Client: My target is an LppP/LprE lipoprotein from Cyanophyceae, or possibly one domain of it: MQNWNNLGQMIPNPPKIDADLPSVDRCKDQLREVKTPQERSIVKAGWELFGSQQIYDETIVITAMSGVDGMCRPLGYQGFVFVGKQFAGTLSPQPVNSRTDGDISRIFLNNSSGLLIEYKRYNTNDPLCCPSGITRVLFKIEPKNAQPLLIPVRFLDNS

The starting design is a 63-residue minibinder: NYGFDKSFDVEFAREVIEDLINEGETADEIYDFLVDYFSDGKGGPLSKKIKKGLKKMIEDLMQ

Here is the predicted structure of the unmutated complex.
Amino acid sequence: MQNWNNLGQMIPNPPKIDADLPSVDRCKDQLREVKTPQERSIVKAGWELFGSQQIYDETIVITAMSGVDGMCRPLGYQGFVFVGKQFAGTLSPQPVNSRTDGDISRIFLNNSSGLLIEYKRYNTNDPLCCPSGITRVLFKIEPKNAQPLLIPVRFLDNS
Amino acid sequence: NYGFDKSFDVEFAREVIEDLINEGETADEIYDFLVDYFSDGKGGPLSKKIKKGLKKMIEDLMQ
């Protein structure tokens, strides 16, 4: 498996969102205030924060999106992992769209070795309420020369 | 009870073990993978207690 995260990488910029889609300002209930330096760096790169920050020890997971659809669901969303103040990488190689690609449904982060991310995915003919597929990605965090690296080690239960 | 302390994510470990069982891995393969996975970084080698608990958990889940 090829790692899409590289040592010392910068926080990527969000993708461009179709100008015909609604402004995130319509969806204020989905937005979260910047509270931390890690979150500030994500917002400075152009992302909109959503969801809750997940923290275990020095490991921090933050979710952010490029925009929203007509139902205020995240578009072009990404997970960002920090160890302390240092950016370790992203949870997917490309941002994900909730309606076509699925949602992060669970984040397992209660250990210092890494984390497990569960995505709900749509199978053919699934109703919009009820994606039936699951993809899980197991990540390891390697501390190298005071610069952490987030590494996907297994894709599990791909449907 | 596997003797894990509260900092050890039992639910995380269970989910990974179940997925690896479904992929057809043996108890020994799952054990070796998890011992390596949890032993990385500055934490150093896993304690004997955690290793014993992992082995028991794997055995129980494969029944």

Where does it sit?

Consultant: Two binder helices lie across the target's strands, which present hydrophobic F108, L116, L138 and L156 alongside positively charged R106, R136, R154 and K140. Here, residues numbered above 100 are always the target's, and the rest are the binder's. All structures and outcomes are computational predictions, with no binding measurements behind them.

Client: Trial 1 is L20P, in helix 1. What happens?

Consultant: Predicted affinity decreases sharply. L20 only grazes target R154 and L156, yet the proline variant has no reliable placement. Proline lacks the backbone amide hydrogen a helix uses, so the damage may be to the binder's own structure.

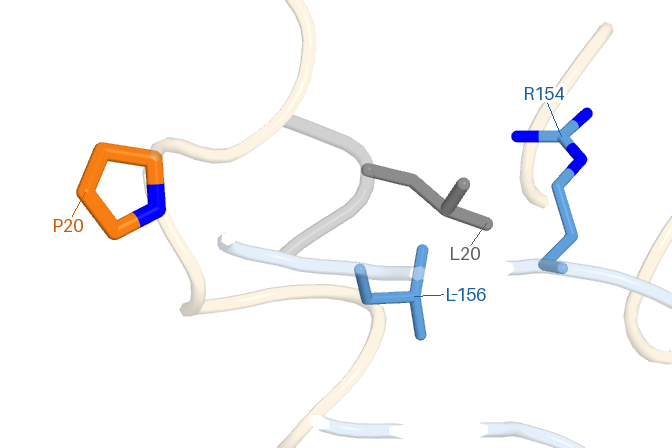
L20P overlaid on the earlier pose near target R154 and L156, with the old side chain gray, the new one orange and target residues blue. Dashes in these pictures mark polar contacts in a single prediction; only those that persist from model to model count as bonds in the text.

Client: And L20F, in trial 2?

Consultant: It is strongly disfavored by the calculation, which cannot dock it with confidence. Phenylalanine is hydrophobic and compatible with a helix, so the two results together suggest that leucine's size and shape matter here.

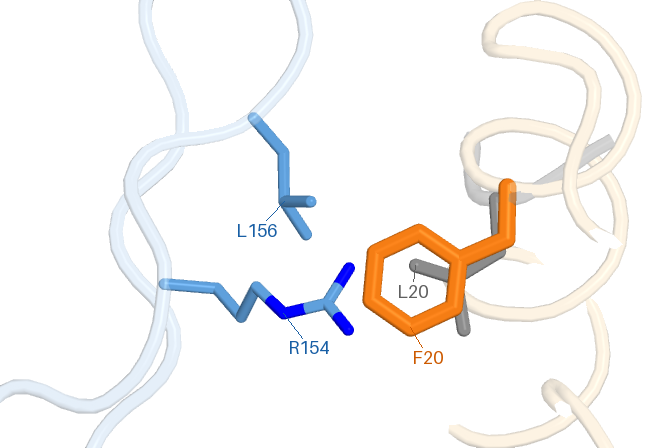
L20F laid onto the earlier pose, beside target R154 and L156.

Client: Trial 3 changes its neighbor, with D19Y.

Consultant: That brings a large decrease in predicted affinity. D19 forms a salt bridge with target R136 and rests against L156. Tyrosine removes the charge and adds bulk, and either could explain why no dependable pose emerges.

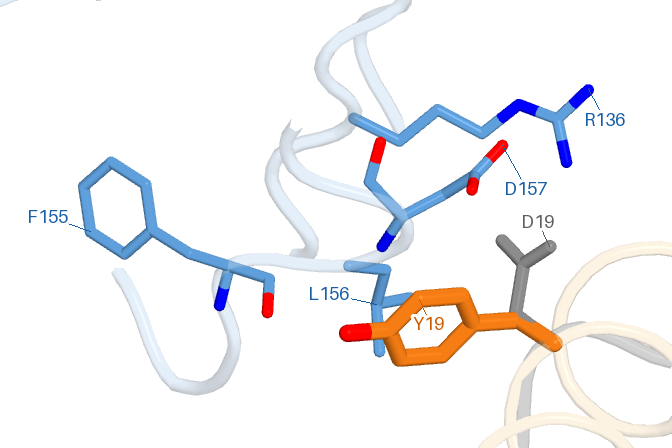
D19Y superimposed on the earlier pose, with target R136, F155, L156 and D157.

Client: What about trial 4, E25Q, in the loop between the helices?

Consultant: The calculation disfavors it. E25 pairs with target R154, and glutamine keeps roughly that shape without the negative charge. The variant's placement is uncertain, but the comparison suggests that the charge itself is useful.

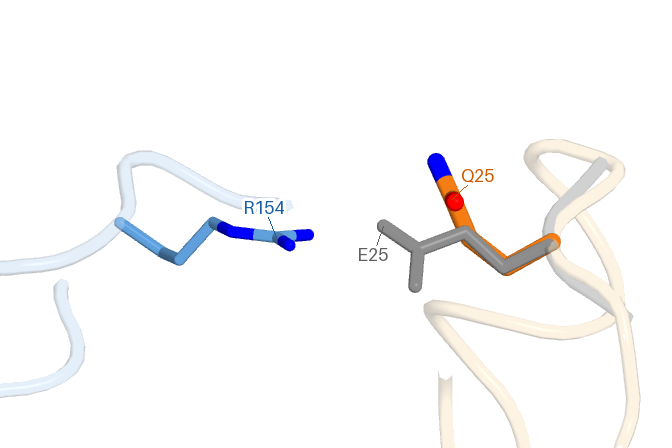
E25Q on the earlier pose, next to target R154.

Client: Trial 5 moves to helix 2 with D36S.

Consultant: Predicted affinity decreases steeply. D36 makes a salt bridge with target K140, which a short, neutral serine cannot reproduce. Losing that attraction is a plausible cause, though there is no trustworthy complex to inspect.

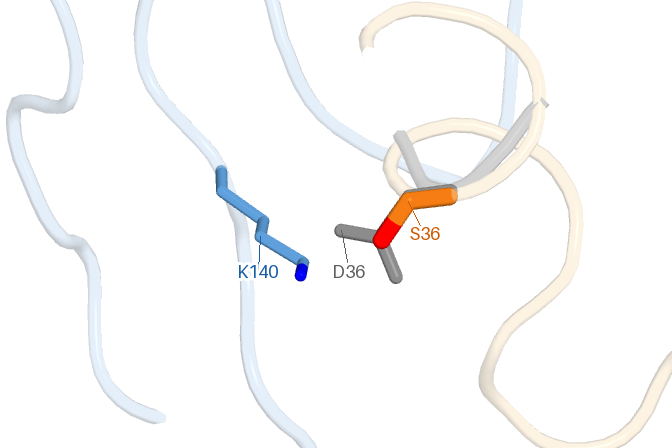
D36S overlaid on the earlier pose, with target K140.

Client: How does F12H, in helix 1, fare in trial 6?

Consultant: It is heavily disfavored by the calculation. F12 lies against target F108, L115, L116 and L138, whereas the histidine variant finds no convincing position. A more polar ring probably suits this greasy patch poorly, since burying its nitrogens without partners is costly.

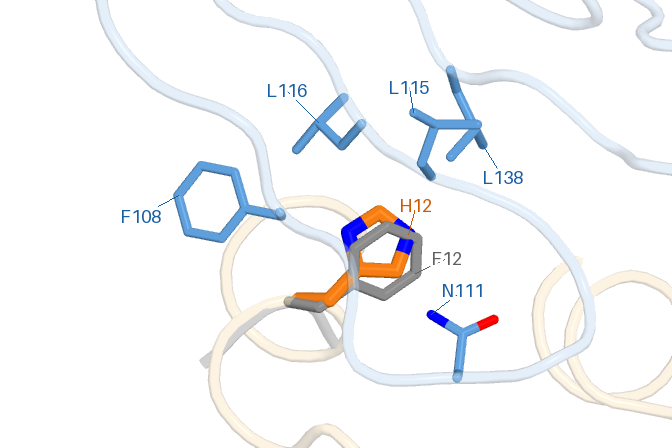
F12H on the earlier pose, among target F108, L115, L116 and L138.

Client: Trial 7 is D40F, in helix 2.

Consultant: Predicted affinity decreases. D40 sits against target K140, and with phenylalanine the docking becomes uncertain. An acid is presumably a better neighbor for that lysine than a large, uncharged ring.

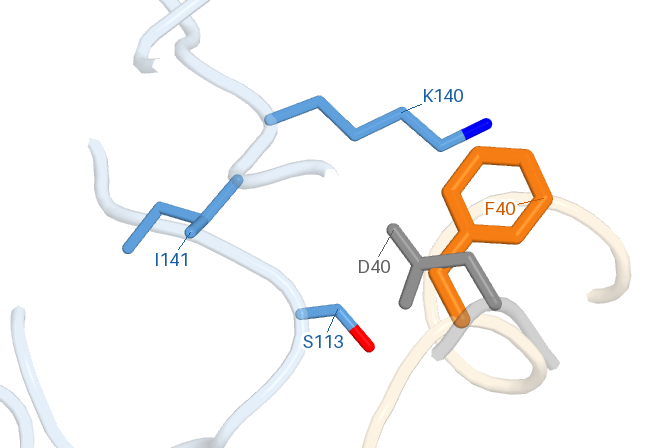
D40F laid onto the earlier pose, near target S113, K140 and I141.

Client: What does E23V do to helix 1 in trial 8?

Consultant: The calculation disfavors it by a wide margin. E23 only brushes the target from R154 to D157, so its contacts hardly explain this, and the variant cannot be placed reliably. Lost charge near R154 or valine's low helix propensity might contribute.

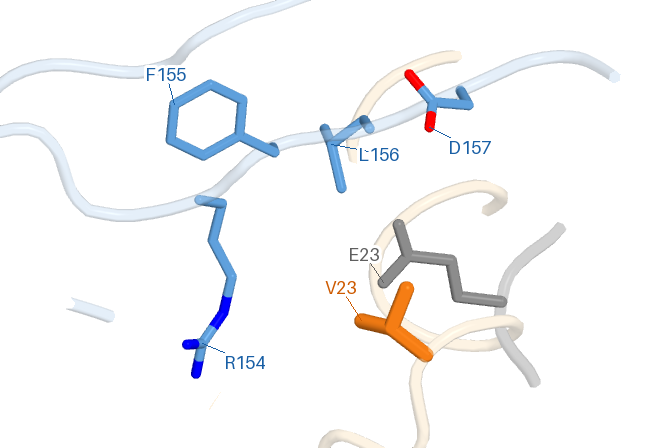
E23V beside target R154, F155, L156 and D157.

Client: Trial 9 returns to position 12 with F12M.

Consultant: Predicted affinity increases greatly, and this variant replaces the start as the baseline. Methionine touches target F108, L115, L116 and L138, just as phenylalanine does. Nearby, binder V16 gains packing against L116 and L156, although E15 comes close to the like-charged target E118. A flexible hydrophobic chain may let the helix settle better than a rigid ring allows.

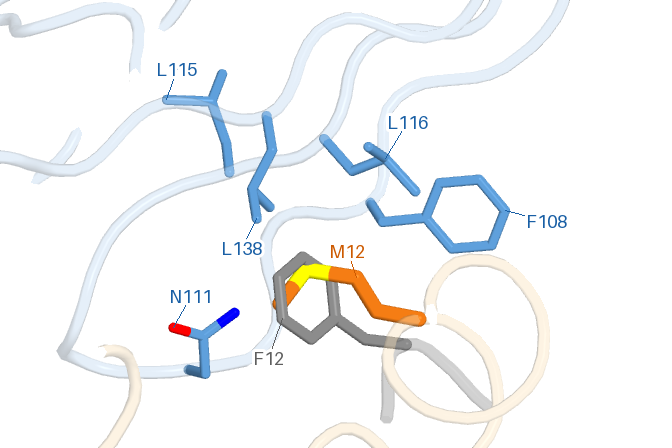
F12M among target F108, L115, L116 and L138.

Client: With M12 carried forward, trial 10 is E23R.

Consultant: This substitution is strongly disfavored by the calculation. In the current baseline, E23 forms a salt bridge with target R154. Arginine would turn that attraction into repulsion, and no credible pose results. Both valine and arginine remove the acid, which points to a need for negative charge.

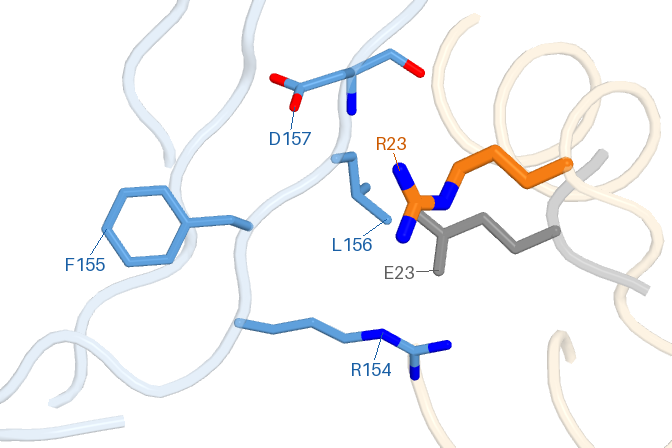
E23R near target R154, F155, L156 and D157.

Client: And trial 11, V16Y, in helix 1?

Consultant: There is a steep decrease in predicted affinity. V16 nestles against target L116 and L156. The tyrosine variant has no well-defined placement, perhaps because its much larger side chain cannot fit between helix and strands.

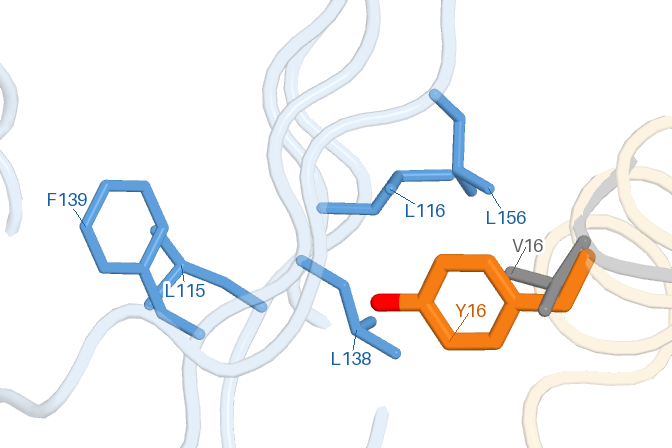
V16Y superimposed on the earlier pose, with target L116, L138 and L156.

Client: Trial 12 is G41V, in helix 2.

Consultant: The calculation strongly favors it, so V41 joins M12 in the baseline. Glycine makes only glancing contact with target S112 and S113, while valine rests against N111, S113 and G114. Elsewhere, binder D9 gains a hydrogen bond to N110, M12 loses its contact with L115, and Y37 loses its contact with K140. The added side chain probably fills space beside the target loop that glycine leaves empty.

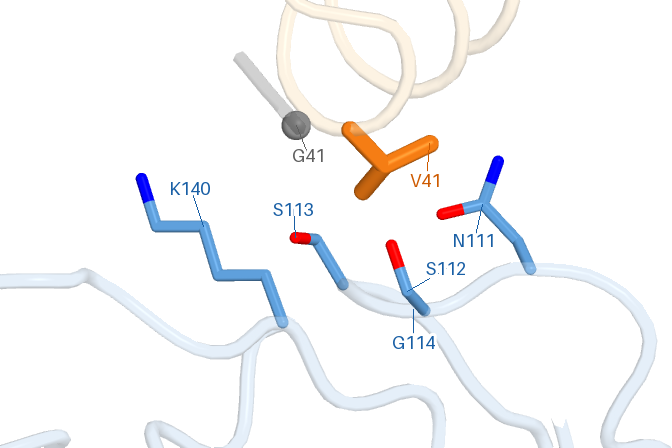
G41V with target N111, S112, S113 and G114.

Client: Trial 13 puts phenylalanine back on this baseline, with M12F.

Consultant: Predicted affinity decreases substantially. M12 touches target F108 and L116; phenylalanine also reaches L115 and L138, while binder E15 loses its packing against R136. Touching more residues evidently need not mean fitting better. Methionine is preferred both with and without V41, possibly because it accommodates the neighboring contacts.

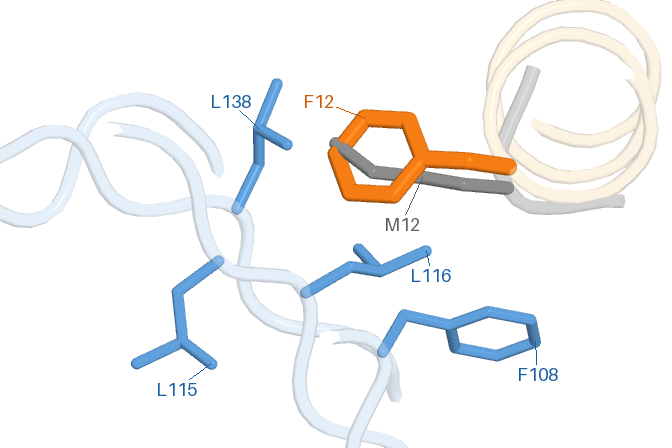
M12F among target F108, L115, L116 and L138.

Client: What happens with the loop substitution E25R in trial 14?

Consultant: It is heavily disfavored by the calculation. The salt bridge from E25 to target R154 would give way to two positive charges side by side, and the pose is unresolved. Along with the glutamine result, this suggests that R154 needs an acidic partner here.

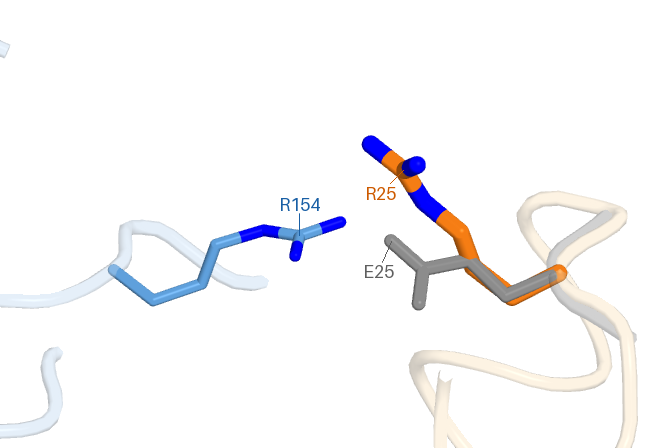
E25R overlaid on the earlier pose, beside target R154.

Client: Trial 15 is Y37L, in helix 2.

Consultant: A large decrease in predicted affinity follows. Y37 hydrogen-bonds to the backbone of target L115 and F139 while lying against L138 and V153. Leucine is hydrophobic but has neither the reach nor the hydroxyl, which may be why the variant cannot be docked confidently.

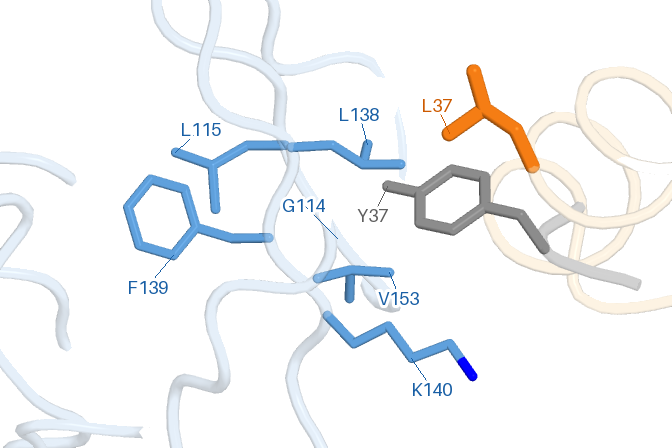
Y37L with target L115, L138, F139 and V153.

Client: How about D19W, in helix 1, for trial 16?

Consultant: The calculation strongly disfavors it. In this baseline, D19 has a salt bridge to target R136, packing against R136 and L156, and a hydrogen bond to N158. Tryptophan, like tyrosine, leaves the placement in doubt. Both results fit a preference for a small acid over a bulky aromatic.

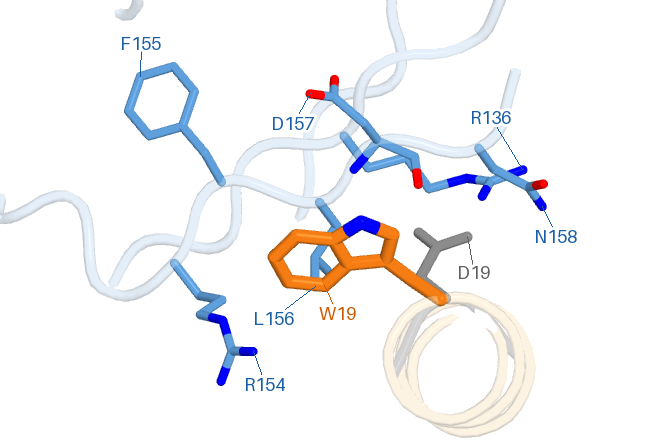
D19W laid onto the earlier pose, near target R136, L156 and N158.

Client: Trial 17 is D9N, in the loop before helix 1.

Consultant: Predicted affinity is essentially unchanged, and the baseline keeps D9. Aspartate touches and hydrogen-bonds to target N110. Asparagine still touches N110, makes a backbone hydrogen bond with it, and bonds to the backbone of L109. Binder M12 gains contact with N110 and L115, and F38 with N110, while V41 loses N111. These shifts seem to balance, suggesting that the charge is dispensable.

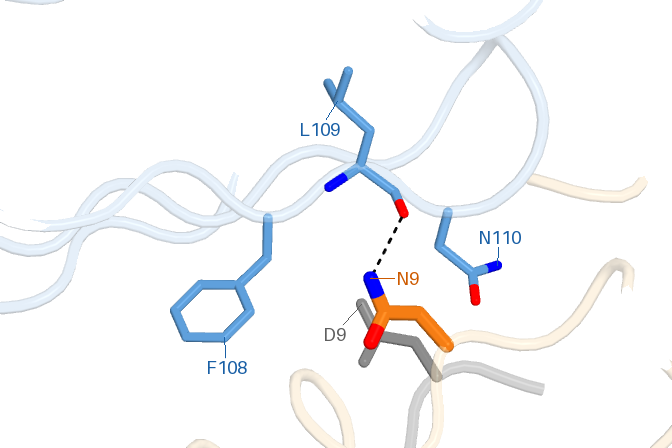
D9N beside target F108, L109 and N110.

Client: And E15V, in helix 1, for trial 18?

Consultant: It is neither favored nor disfavored by the calculation, so E15 stays. Valine keeps the packing against target F108 and R136 but gives up salt bridges to R106 and R136. It also removes a negative charge near target E118, and that relief may offset the loss.

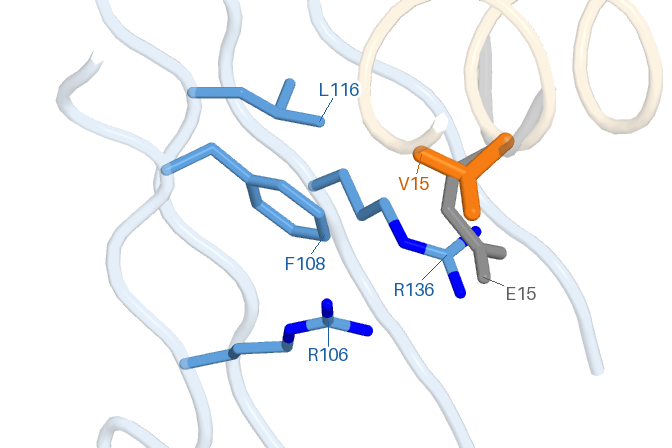
E15V with target R106, F108, L116 and R136.

Client: Trial 19 is Y37V, in helix 2.

Consultant: Predicted affinity decreases sharply. Valine's side chain cannot make tyrosine's hydrogen bonds to the backbone of target L115 and F139, and no reliable pose emerges. As with leucine, hydrophobicity alone appears insufficient.

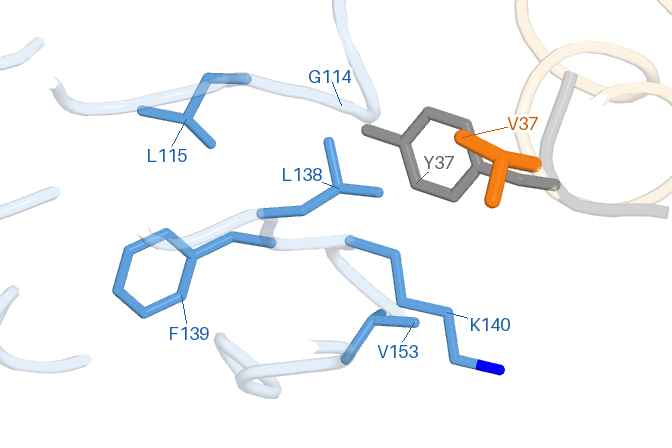
Y37V on the earlier pose, with target L115, L138, F139 and V153.

Client: Which design comes out best overall?

Consultant: The trial 12 variant, carrying F12M and G41V. It is strongly favored over the start by the calculation, and its interface is predicted with confidence. Its sequence is: NYGFDKSFDVEMAREVIEDLINEGETADEIYDFLVDYFSDVKGGPLSKKIKKGLKKMIEDLMQ

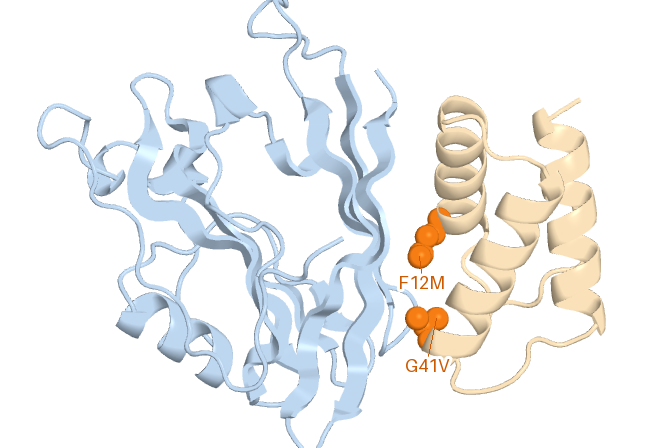
The whole final complex, with the target pale blue, the binder pale orange and the side chains changed by F12M and G41V as orange spheres.

Client: So what does this target want from a binder?

Consultant: The predictions favor a closely fitted hydrophobic center: flexible methionine at 12 against target F108 and L116, compact valine at 16, leucine at 20 beside L156, and valine at 41 against N111, S113 and G114. At 37 they favor tyrosine, which combines packing with hydrogen bonds to the target backbone. F33 also lies against L138, V153 and R154, but no substitution tests it.

Around that center, they favor acids facing the target's positive charges: D19 at R136, E23 and E25 at R154, and D40 at K140, along with D36, whose salt bridge appears in the starting design. Positions 9 and 15 tolerate the neutral replacements tried. The predictions argue against removing or reversing those other acidic charges, placing large aromatics at 16, 19, 20 or 40, using histidine or phenylalanine at 12, shrinking Y37 to an aliphatic residue, or putting proline into the helix at 20.